Biochemist: This site offers an exposed phenylalanine, a strand edge with backbone groups to satisfy, and a nonpolar patch with charges nearby. How does a binder cover the greasy parts without stranding the polar ones? The target is an Asp23/Gls24 family envelope stress response protein from Rhodococcus, and the binder is a nanobody, numbered sequentially rather than by an antibody scheme.

Target: MNPGSAAQANAADLVVDAALSVPGVVGLHRGAFGEVATYLPGRRVEGVRLTDQLCAVHIVVRIPADLPAVADAVRVRVSPLVDVPVQVTIEDVHAGEREGAPS

Starting nanobody: EVQLVESGGGVVQPGRSLRLSCAASGFTFSNYEDHWVRQAPGKGLEWIGNIDPDGDTNYNPSLKSLVTISRDDSTNTLYLQMNSLRAEDTAIYYCARHPVVKFRGYTVKSPTDYWGKGTLVTVSS

Co-folded model of the target and the binder:
Amino acid sequence: MNPGSAAQANAADLVVDAALSVPGVVGLHRGAFGEVATYLPGRRVEGVRLTDQLCAVHIVVRIPADLPAVADAVRVRVSPLVDVPVQVTIEDVHAGEREGAPS
Amino acid sequence: EVQLVESGGGVVQPGRSLRLSCAASGFTFSNYEDHWVRQAPGKGLEWIGNIDPDGDTNYNPSLKSLVTISRDDSTNTLYLQMNSLRAEDTAIYYCARHPVVKFRGYTVKSPTDYWGKGTLVTVSS
């Protein structure tokens, strides 16, 4: 039995997965100074600052895109995973094709 | 043109308190998020905390009980109060400012383009 480490699908990890599932999101962003993170024992989840008051999700979006729609989709997919308000921040944008994009 | 000038650094003994200032000029009214960061010798940047346009503060959890960030909009000055200083707090301290635009339900940040030159704090007995 591996208690402790085997049981921790942390809510912050689930938030990352939900944000990455949104079309147009190419990644999470740790903030310009690494300030956007949830600190866990022995590790940190970058791009999500989850507290008992707020879930801040910082993303990078591929352009051209409907930025309000992408942000809203992230908020909608993340909201069921947490018990606090969700705030989405677009930290950066990337232009053009991502690697491996089909034609 | 935006300029940020840090001041208040110097040599202090462990256990003492110190207040750093960041004077800002060349801007309009506050739609900026202001940050304090530091860089200890031979280390990467470490985020200390920020204050958003509404005055809400966030802190690095490891420093939360030791620091306070405030801003005086009438003098356009950002402050960092540090208490119970330790030798590991020796670093160059920078302020940084970036524009933000808040919308209902999300925020868009521009890259952090405005940095001060830094002020050195040395904690030494």

Structural biologist: The structures and binding changes here are computational predictions, not observations. At the start, the binder's His35, Val37, Trp47, Ala96 and Trp115 surround target Phe33, while CDR3 residues 106 to 109 run along the target strand from Val88 to Glu91. Each variant is compared with the parent sequence, meaning the best design so far.

Biochemist: What happens with Tyr106Met/Lys109Glu in CDR3?

Structural biologist: Tyr106 rests against target Pro68, Ala71, Val88 and Ile90. Lys109 touches target Thr89, shares a backbone hydrogen bond with Ile90 and forms a salt bridge with Glu91. The modelled interface deteriorates, leaving no reliable pose. Glutamate may repel target Glu91, but that cannot be separated from losing the ring.

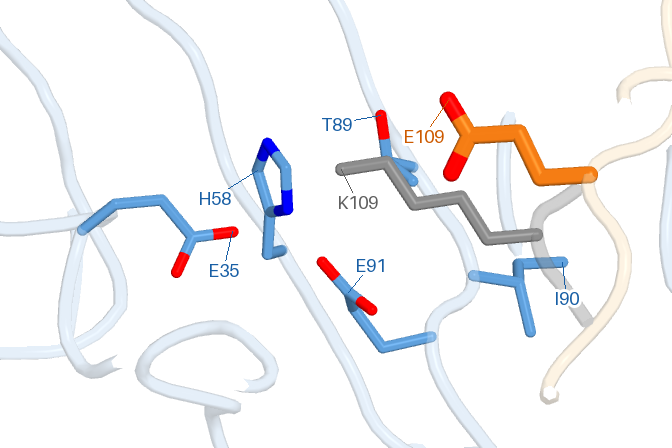
Lys109Glu is overlaid on the parent's pose near target Thr89, Ile90 and Glu91, with the old side chain gray, the new one orange and the target blue. Here and below, any dashes link polar atoms that lie close in one sampled model; only those that persist from model to model count as bonds in the text.

Biochemist: And His35Arg/Thr107Tyr?

Structural biologist: His35, in CDR1, contacts target Phe33. Thr107 lies against target Thr89 and makes backbone hydrogen bonds with Val88 and Ile90. With this pair the modelled interface deteriorates, and the binder's placement becomes uncertain. Either larger side chain could crowd its site.

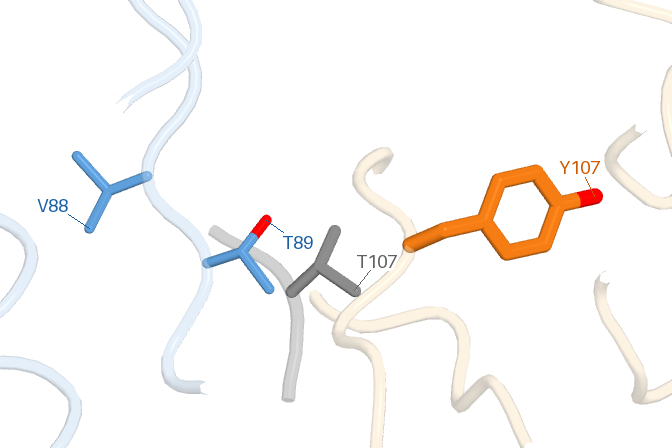
Thr107Tyr is overlaid on the parent's pose beside target Val88 and Thr89.

Biochemist: What about Tyr59Leu/Thr107Val?

Structural biologist: Tyr59, in CDR2, only grazes target Arg49, while Thr107 pairs with the target strand. The modelled interface deteriorates, with no dependable geometry. Valine keeps threonine's shape without its hydroxyl, so that group may matter, though the loss of Tyr59 could equally be responsible.

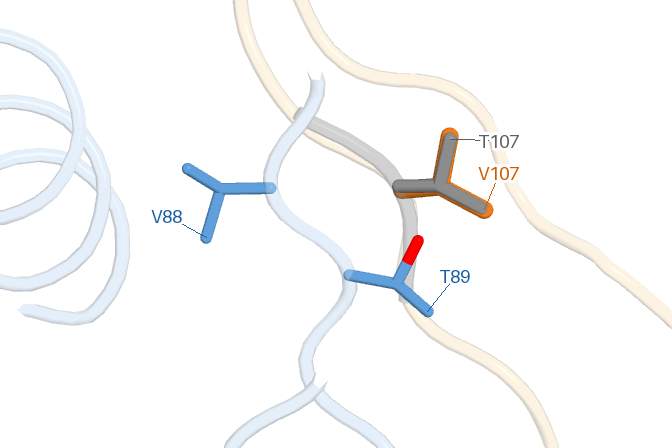
Thr107Val is shown with target Val88 and Thr89.

Biochemist: How does Tyr106His fare?

Structural biologist: Tyrosine spans the target's helical Pro68 and Ala71 and its strand residues Val88 and Ile90. The modelled interface holds about level, and the parent sequence stays. Histidine contacts target Ala71, Asp72 and Arg75, while binder Phe103 picks up target Pro68. That rearrangement may compensate for the smaller ring.

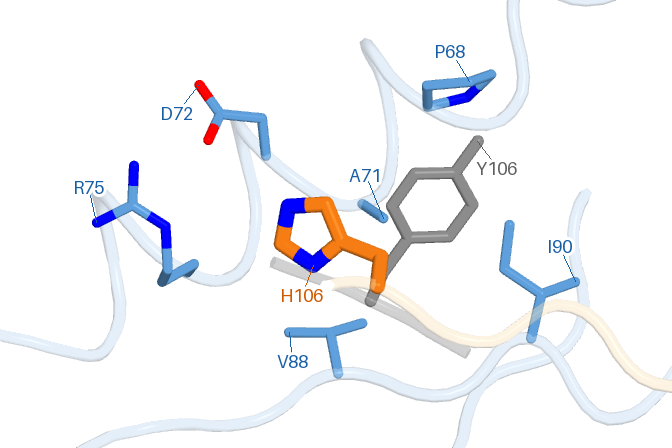
Tyr106His is shown among target Pro68, Ala71, Asp72, Arg75, Val88 and Ile90.

Biochemist: What does Gly105Ala do next door?

Structural biologist: Gly105 just brushes target Arg75 and Val88. Adding the methyl makes the modelled interface deteriorate, and no clear pose emerges. Such faint contacts explain little; perhaps CDR3 needs a backbone turn that glycine adopts more easily.

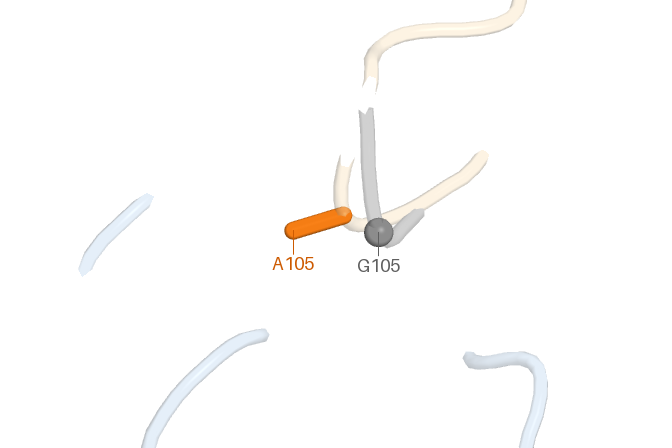
Gly105Ala is shown with no target residue near enough to draw.

Biochemist: And Asn58His/Thr107Tyr?

Structural biologist: Asn58, in CDR2, sits at the fringe of target Arg49, and Thr107 lies along target Val88 to Ile90. The modelled interface deteriorates and the pose is unresolved. Both variants carrying Tyr107 lose ground, which casts suspicion on it, but neither isolates it.

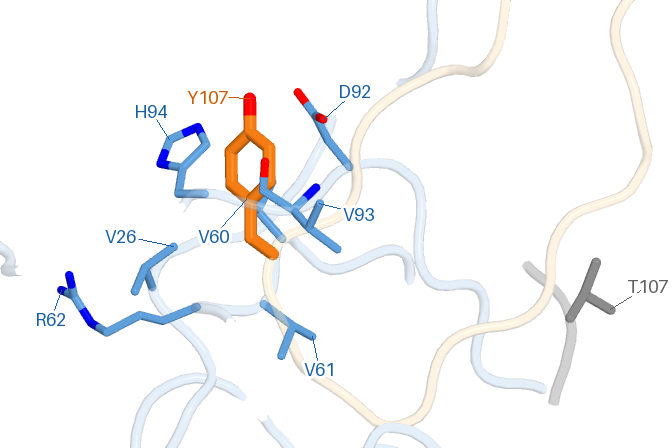
Thr107Tyr is overlaid on the parent's pose, with target Val26, Val60, Val61, Arg62, Asp92, Val93 and His94 drawn.

Biochemist: What comes of Tyr106Ala/Thr107Ser?

Structural biologist: Tyr106 covers the target's patch between helix and strand, and Thr107 meets target Thr89. Here the modelled interface deteriorates, without a trustworthy pose. Both mutations remove nonpolar surface, and serine favors a strand less than threonine does, so either could contribute.

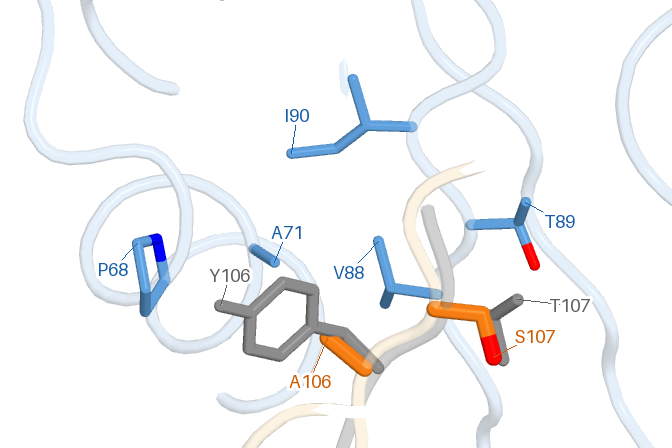
Tyr106Ala/Thr107Ser is shown with target Pro68, Ala71, Val88, Thr89 and Ile90.

Biochemist: How about Tyr106Ile alone?

Structural biologist: It replaces the ring lying on target Pro68, Ala71, Val88 and Ile90. The modelled interface deteriorates, and the binder cannot be placed reliably. Since histidine is tolerated, a flat ring probably matters more here than greasiness alone.

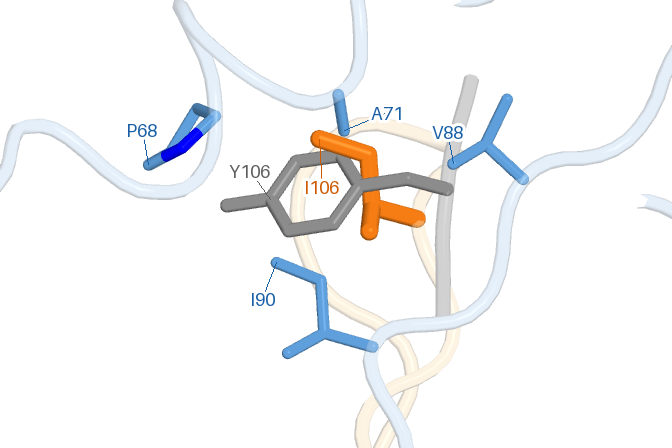
Tyr106Ile is shown with target Pro68, Ala71, Val88 and Ile90.

Biochemist: What about Lys102Val?

Structural biologist: This CDR3 lysine has no persistent contact with the target. The modelled interface deteriorates, with no settled pose. Contacts do not explain that, although a branched residue might alter the loop's shape.

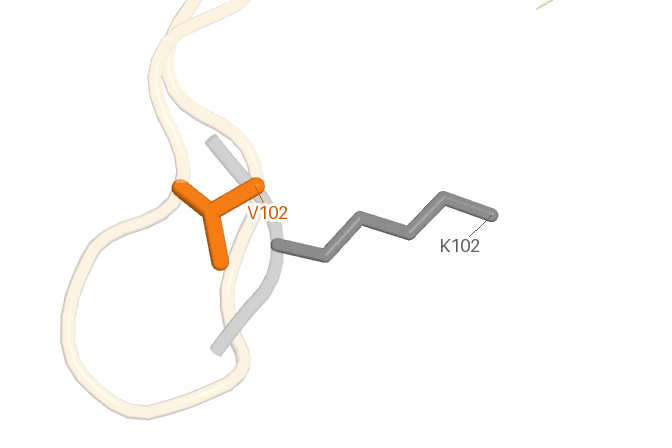
Lys102Val is shown with no target residue within drawing range.

Biochemist: And Thr112Val?

Structural biologist: Thr112, in CDR3, skims target Ala32 and Phe33. The modelled interface improves greatly, and this variant becomes the parent sequence. Val112 now sits against target Phe33. Exchanging a hydroxyl for a methyl hardly changes size, so the likely gain comes from offering the ring a nonpolar surface and avoiding the cost of stripping water from a hydroxyl.

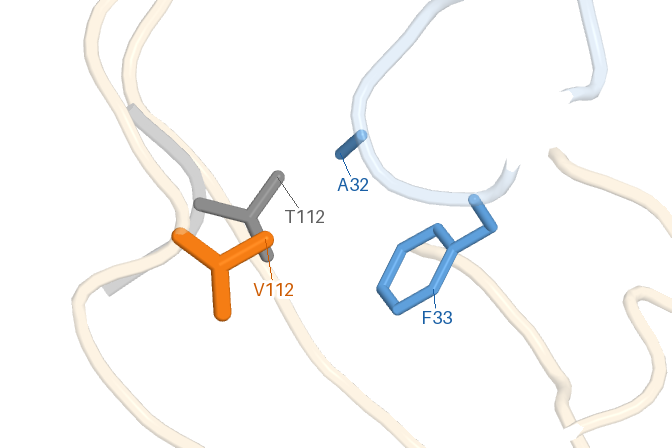
Thr112Val is shown beside target Ala32 and Phe33.

Biochemist: What does Lys109Asn do?

Structural biologist: Lys109 has the salt bridge to target Glu91, plus its contact with Thr89 and backbone bond to Ile90. The modelled interface improves, so Asn109 joins Val112 in the parent sequence. Asparagine keeps the strand contacts and hydrogen bonds to Glu91 instead, while binder Tyr106 loses touch with target Val88. An exposed salt bridge often contributes little, and a shorter amide may cost less to hold still.

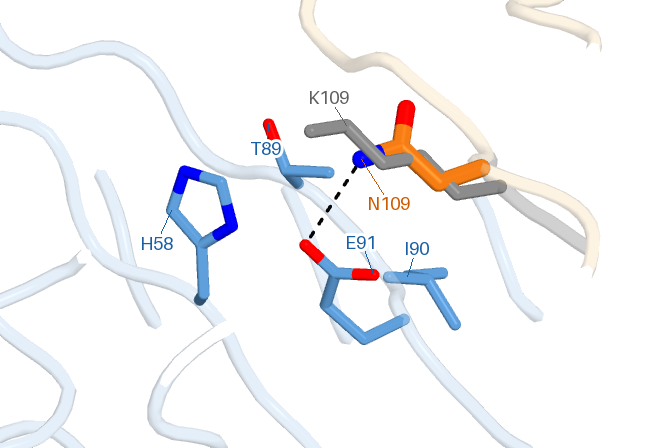
Lys109Asn is shown with target His58, Thr89, Ile90 and Glu91.

Biochemist: How does His35Tyr fare?

Structural biologist: His35 lines the pocket for target Phe33. The modelled interface deteriorates sharply. Tyrosine still contacts Phe33, and it also touches and hydrogen bonds to target Glu35, so the contacts alone do not explain the loss. The larger ring may crowd the pocket or partly shield that carboxylate from water.

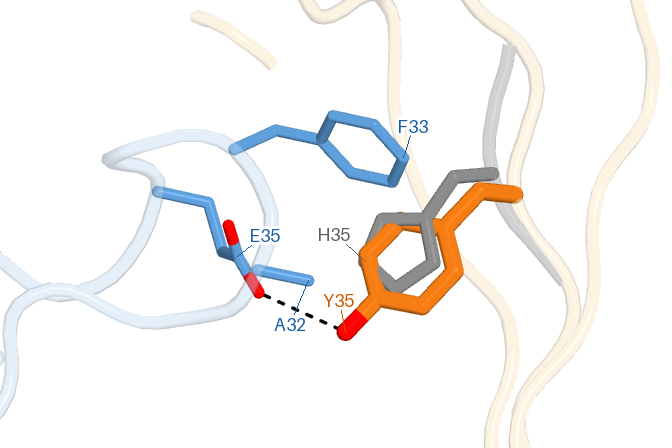
His35Tyr is shown with target Ala32, Phe33 and Glu35.

Biochemist: And Asn58Ser?

Structural biologist: In the current parent sequence, Asn58 leans on target Arg49. The modelled interface is essentially unchanged in quality, and the mutation is not kept. Serine scarcely reaches Arg49, and binder Glu33 comes near the like charge of target Glu35. Neither shift appears to count for much.

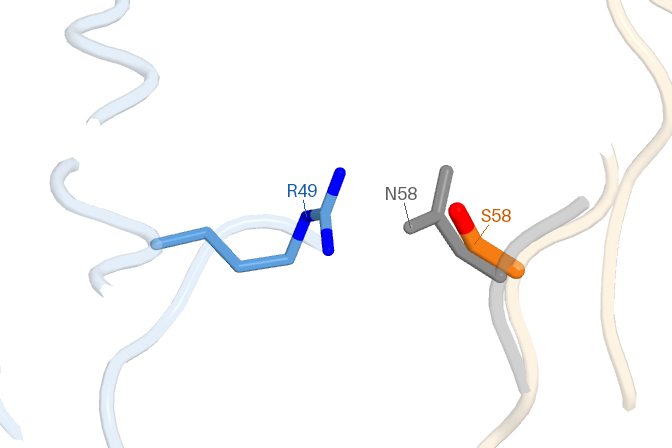
Asn58Ser is shown beside target Arg49.

Biochemist: What happens with Asn50Tyr/Val108Trp?

Structural biologist: Asn50, in CDR2, lightly touches target Glu35, and Val108, in CDR3, rests on target Ile90. The modelled interface deteriorates severely, with no credible pose. Both mutations add large rings, and either might hold the surfaces apart.

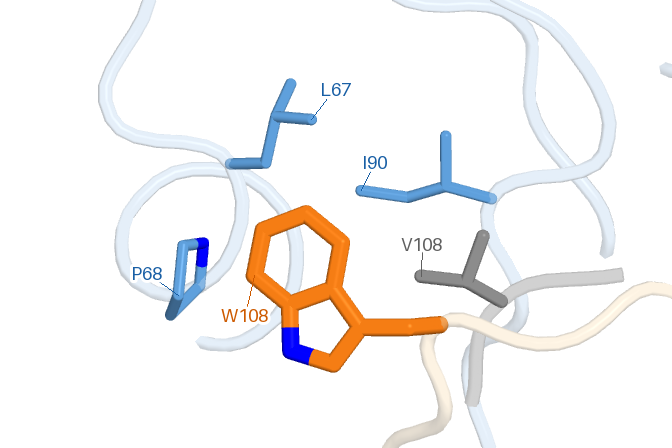
Val108Trp is shown with target Leu67, Pro68 and Ile90.

Biochemist: What about Val108Lys?

Structural biologist: Valine makes that nonpolar contact with target Ile90. With lysine the modelled interface deteriorates markedly, and the docking is uncertain. A charge is probably costly against this greasy spot, and valine's preference for a strand is lost too.

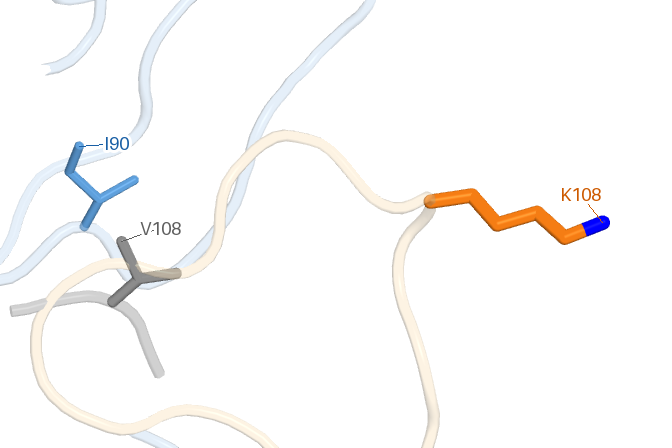
Val108Lys is overlaid on the parent's pose beside target Ile90.

Biochemist: And His35Met/Val108Trp?

Structural biologist: His35 meets target Phe33, and Val108 meets target Ile90. The modelled interface deteriorates by a wide margin and has no well-defined arrangement. Tryptophan may be too large for position 108, but both variants containing it carry another mutation that could share the blame.

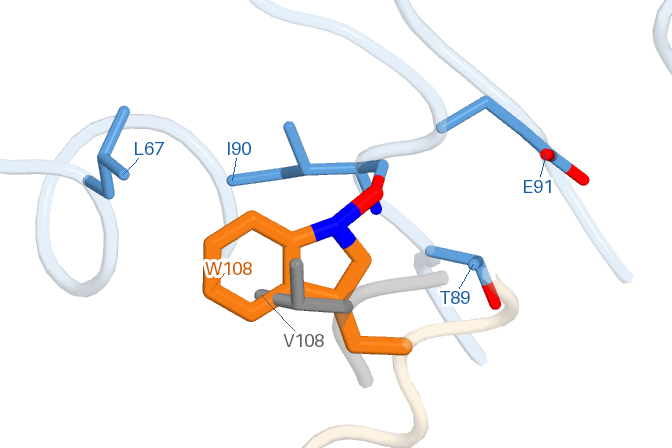
Val108Trp is shown with target Leu67, Thr89, Ile90 and Glu91.

Biochemist: What does Val112Thr do in this background?

Structural biologist: Val112 lies against target Phe33. When the hydroxyl returns, the modelled interface deteriorates steeply and no firm pose remains, supporting a preference for a nonpolar group there. This variant differs from the start only by Asn109, so the benefit of that asparagine may depend on Val112.

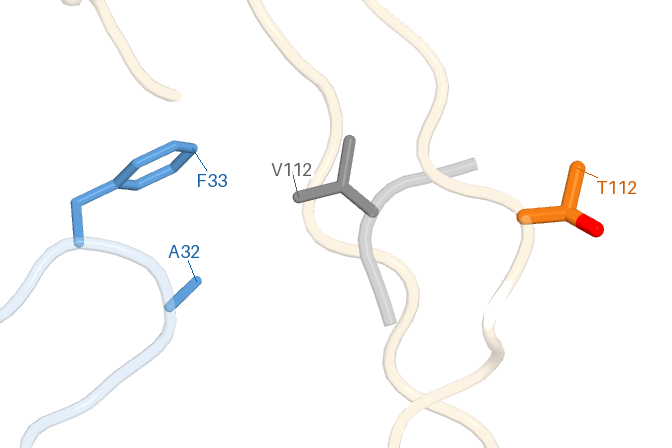
Val112Thr is overlaid on the parent's pose near target Ala32 and Phe33.

Biochemist: How about His98Gln/Arg104Thr?

Structural biologist: Neither CDR3 residue keeps a steady hold on the target. The modelled interface improves, and both mutations enter the parent sequence. Gln98 grazes target Ala32 and Glu91, while Thr104 makes no lasting contact. Binder Tyr106 regains target Val88, and binder Ala96 loses target Phe33. The loop may seat itself differently, but the contacts give no clear explanation, and neither mutation can take the credit alone.

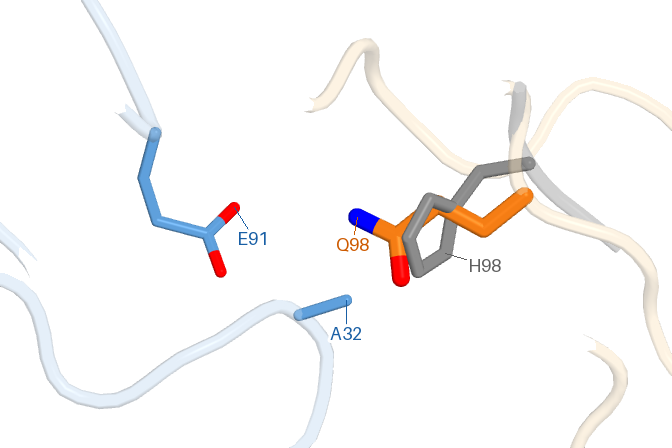
His98Gln is shown with target Ala32 and Glu91.

Biochemist: And Tyr106Lys?

Structural biologist: Tyr106 now covers target Leu67, Pro68, Ala71, Val88 and Ile90. The modelled interface deteriorates heavily, without a reliable placement. A flexible, charged chain is presumably a poor substitute for a ring on this nonpolar patch.

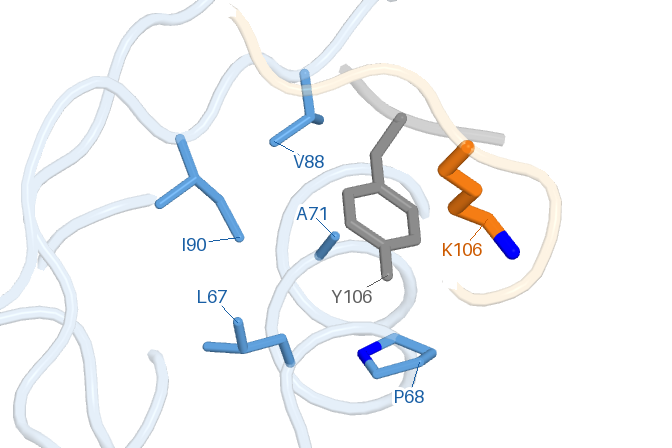
Tyr106Lys is overlaid on the parent's pose among target Leu67, Pro68, Ala71, Val88 and Ile90.

Biochemist: Which design ranks highest overall?

Structural biologist: The one carrying His98Gln/Arg104Thr/Lys109Asn/Thr112Val. Its modelled interface improves greatly over the start, and its pose is predicted with confidence.

Its sequence is: EVQLVESGGGVVQPGRSLRLSCAASGFTFSNYEDHWVRQAPGKGLEWIGNIDPDGDTNYNPSLKSLVTISRDDSTNTLYLQMNSLRAEDTAIYYCARQPVVKFTGYTVNSPVDYWGKGTLVTVSS

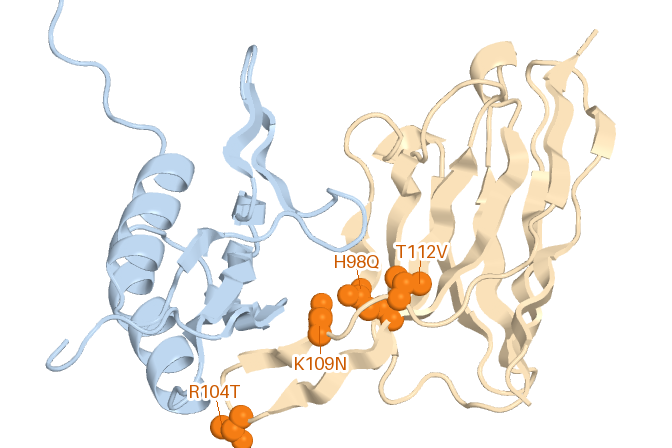
The whole final complex is shown with the target pale blue, the binder pale orange and the side chains that differ from the start as orange spheres.

Biochemist: So what does this target want from a binder?

Structural biologist: The predictions favor a snug, largely nonpolar pocket around target Phe33, built from binder His35, Val37, Trp47, Val112 and Trp115. Valine over threonine at 112 is the clearest gain, and histidine is preferred to tyrosine at 35.

They also favor CDR3 backbone pairing with target Val88 and Ile90, with binder Thr107, a compact nonpolar Val108 and, alongside Val112, a neutral Asn109 hydrogen bonding to target Glu91. Binder position 106 does best with a ring, either tyrosine over the nonpolar patch or histidine shifted along the helix. At the rim, binder Pro61 meets target Tyr39, and binder position 58 accepts asparagine or serine near target Arg49.

On the binder, the predictions argue against lysine at 106 or 108, isoleucine at 106 and, less certainly, bulky rings at 107 or 108. Loop residues with little target contact also count: the favored design keeps Lys102 and Gly105 and takes Gln98 and Thr104 together.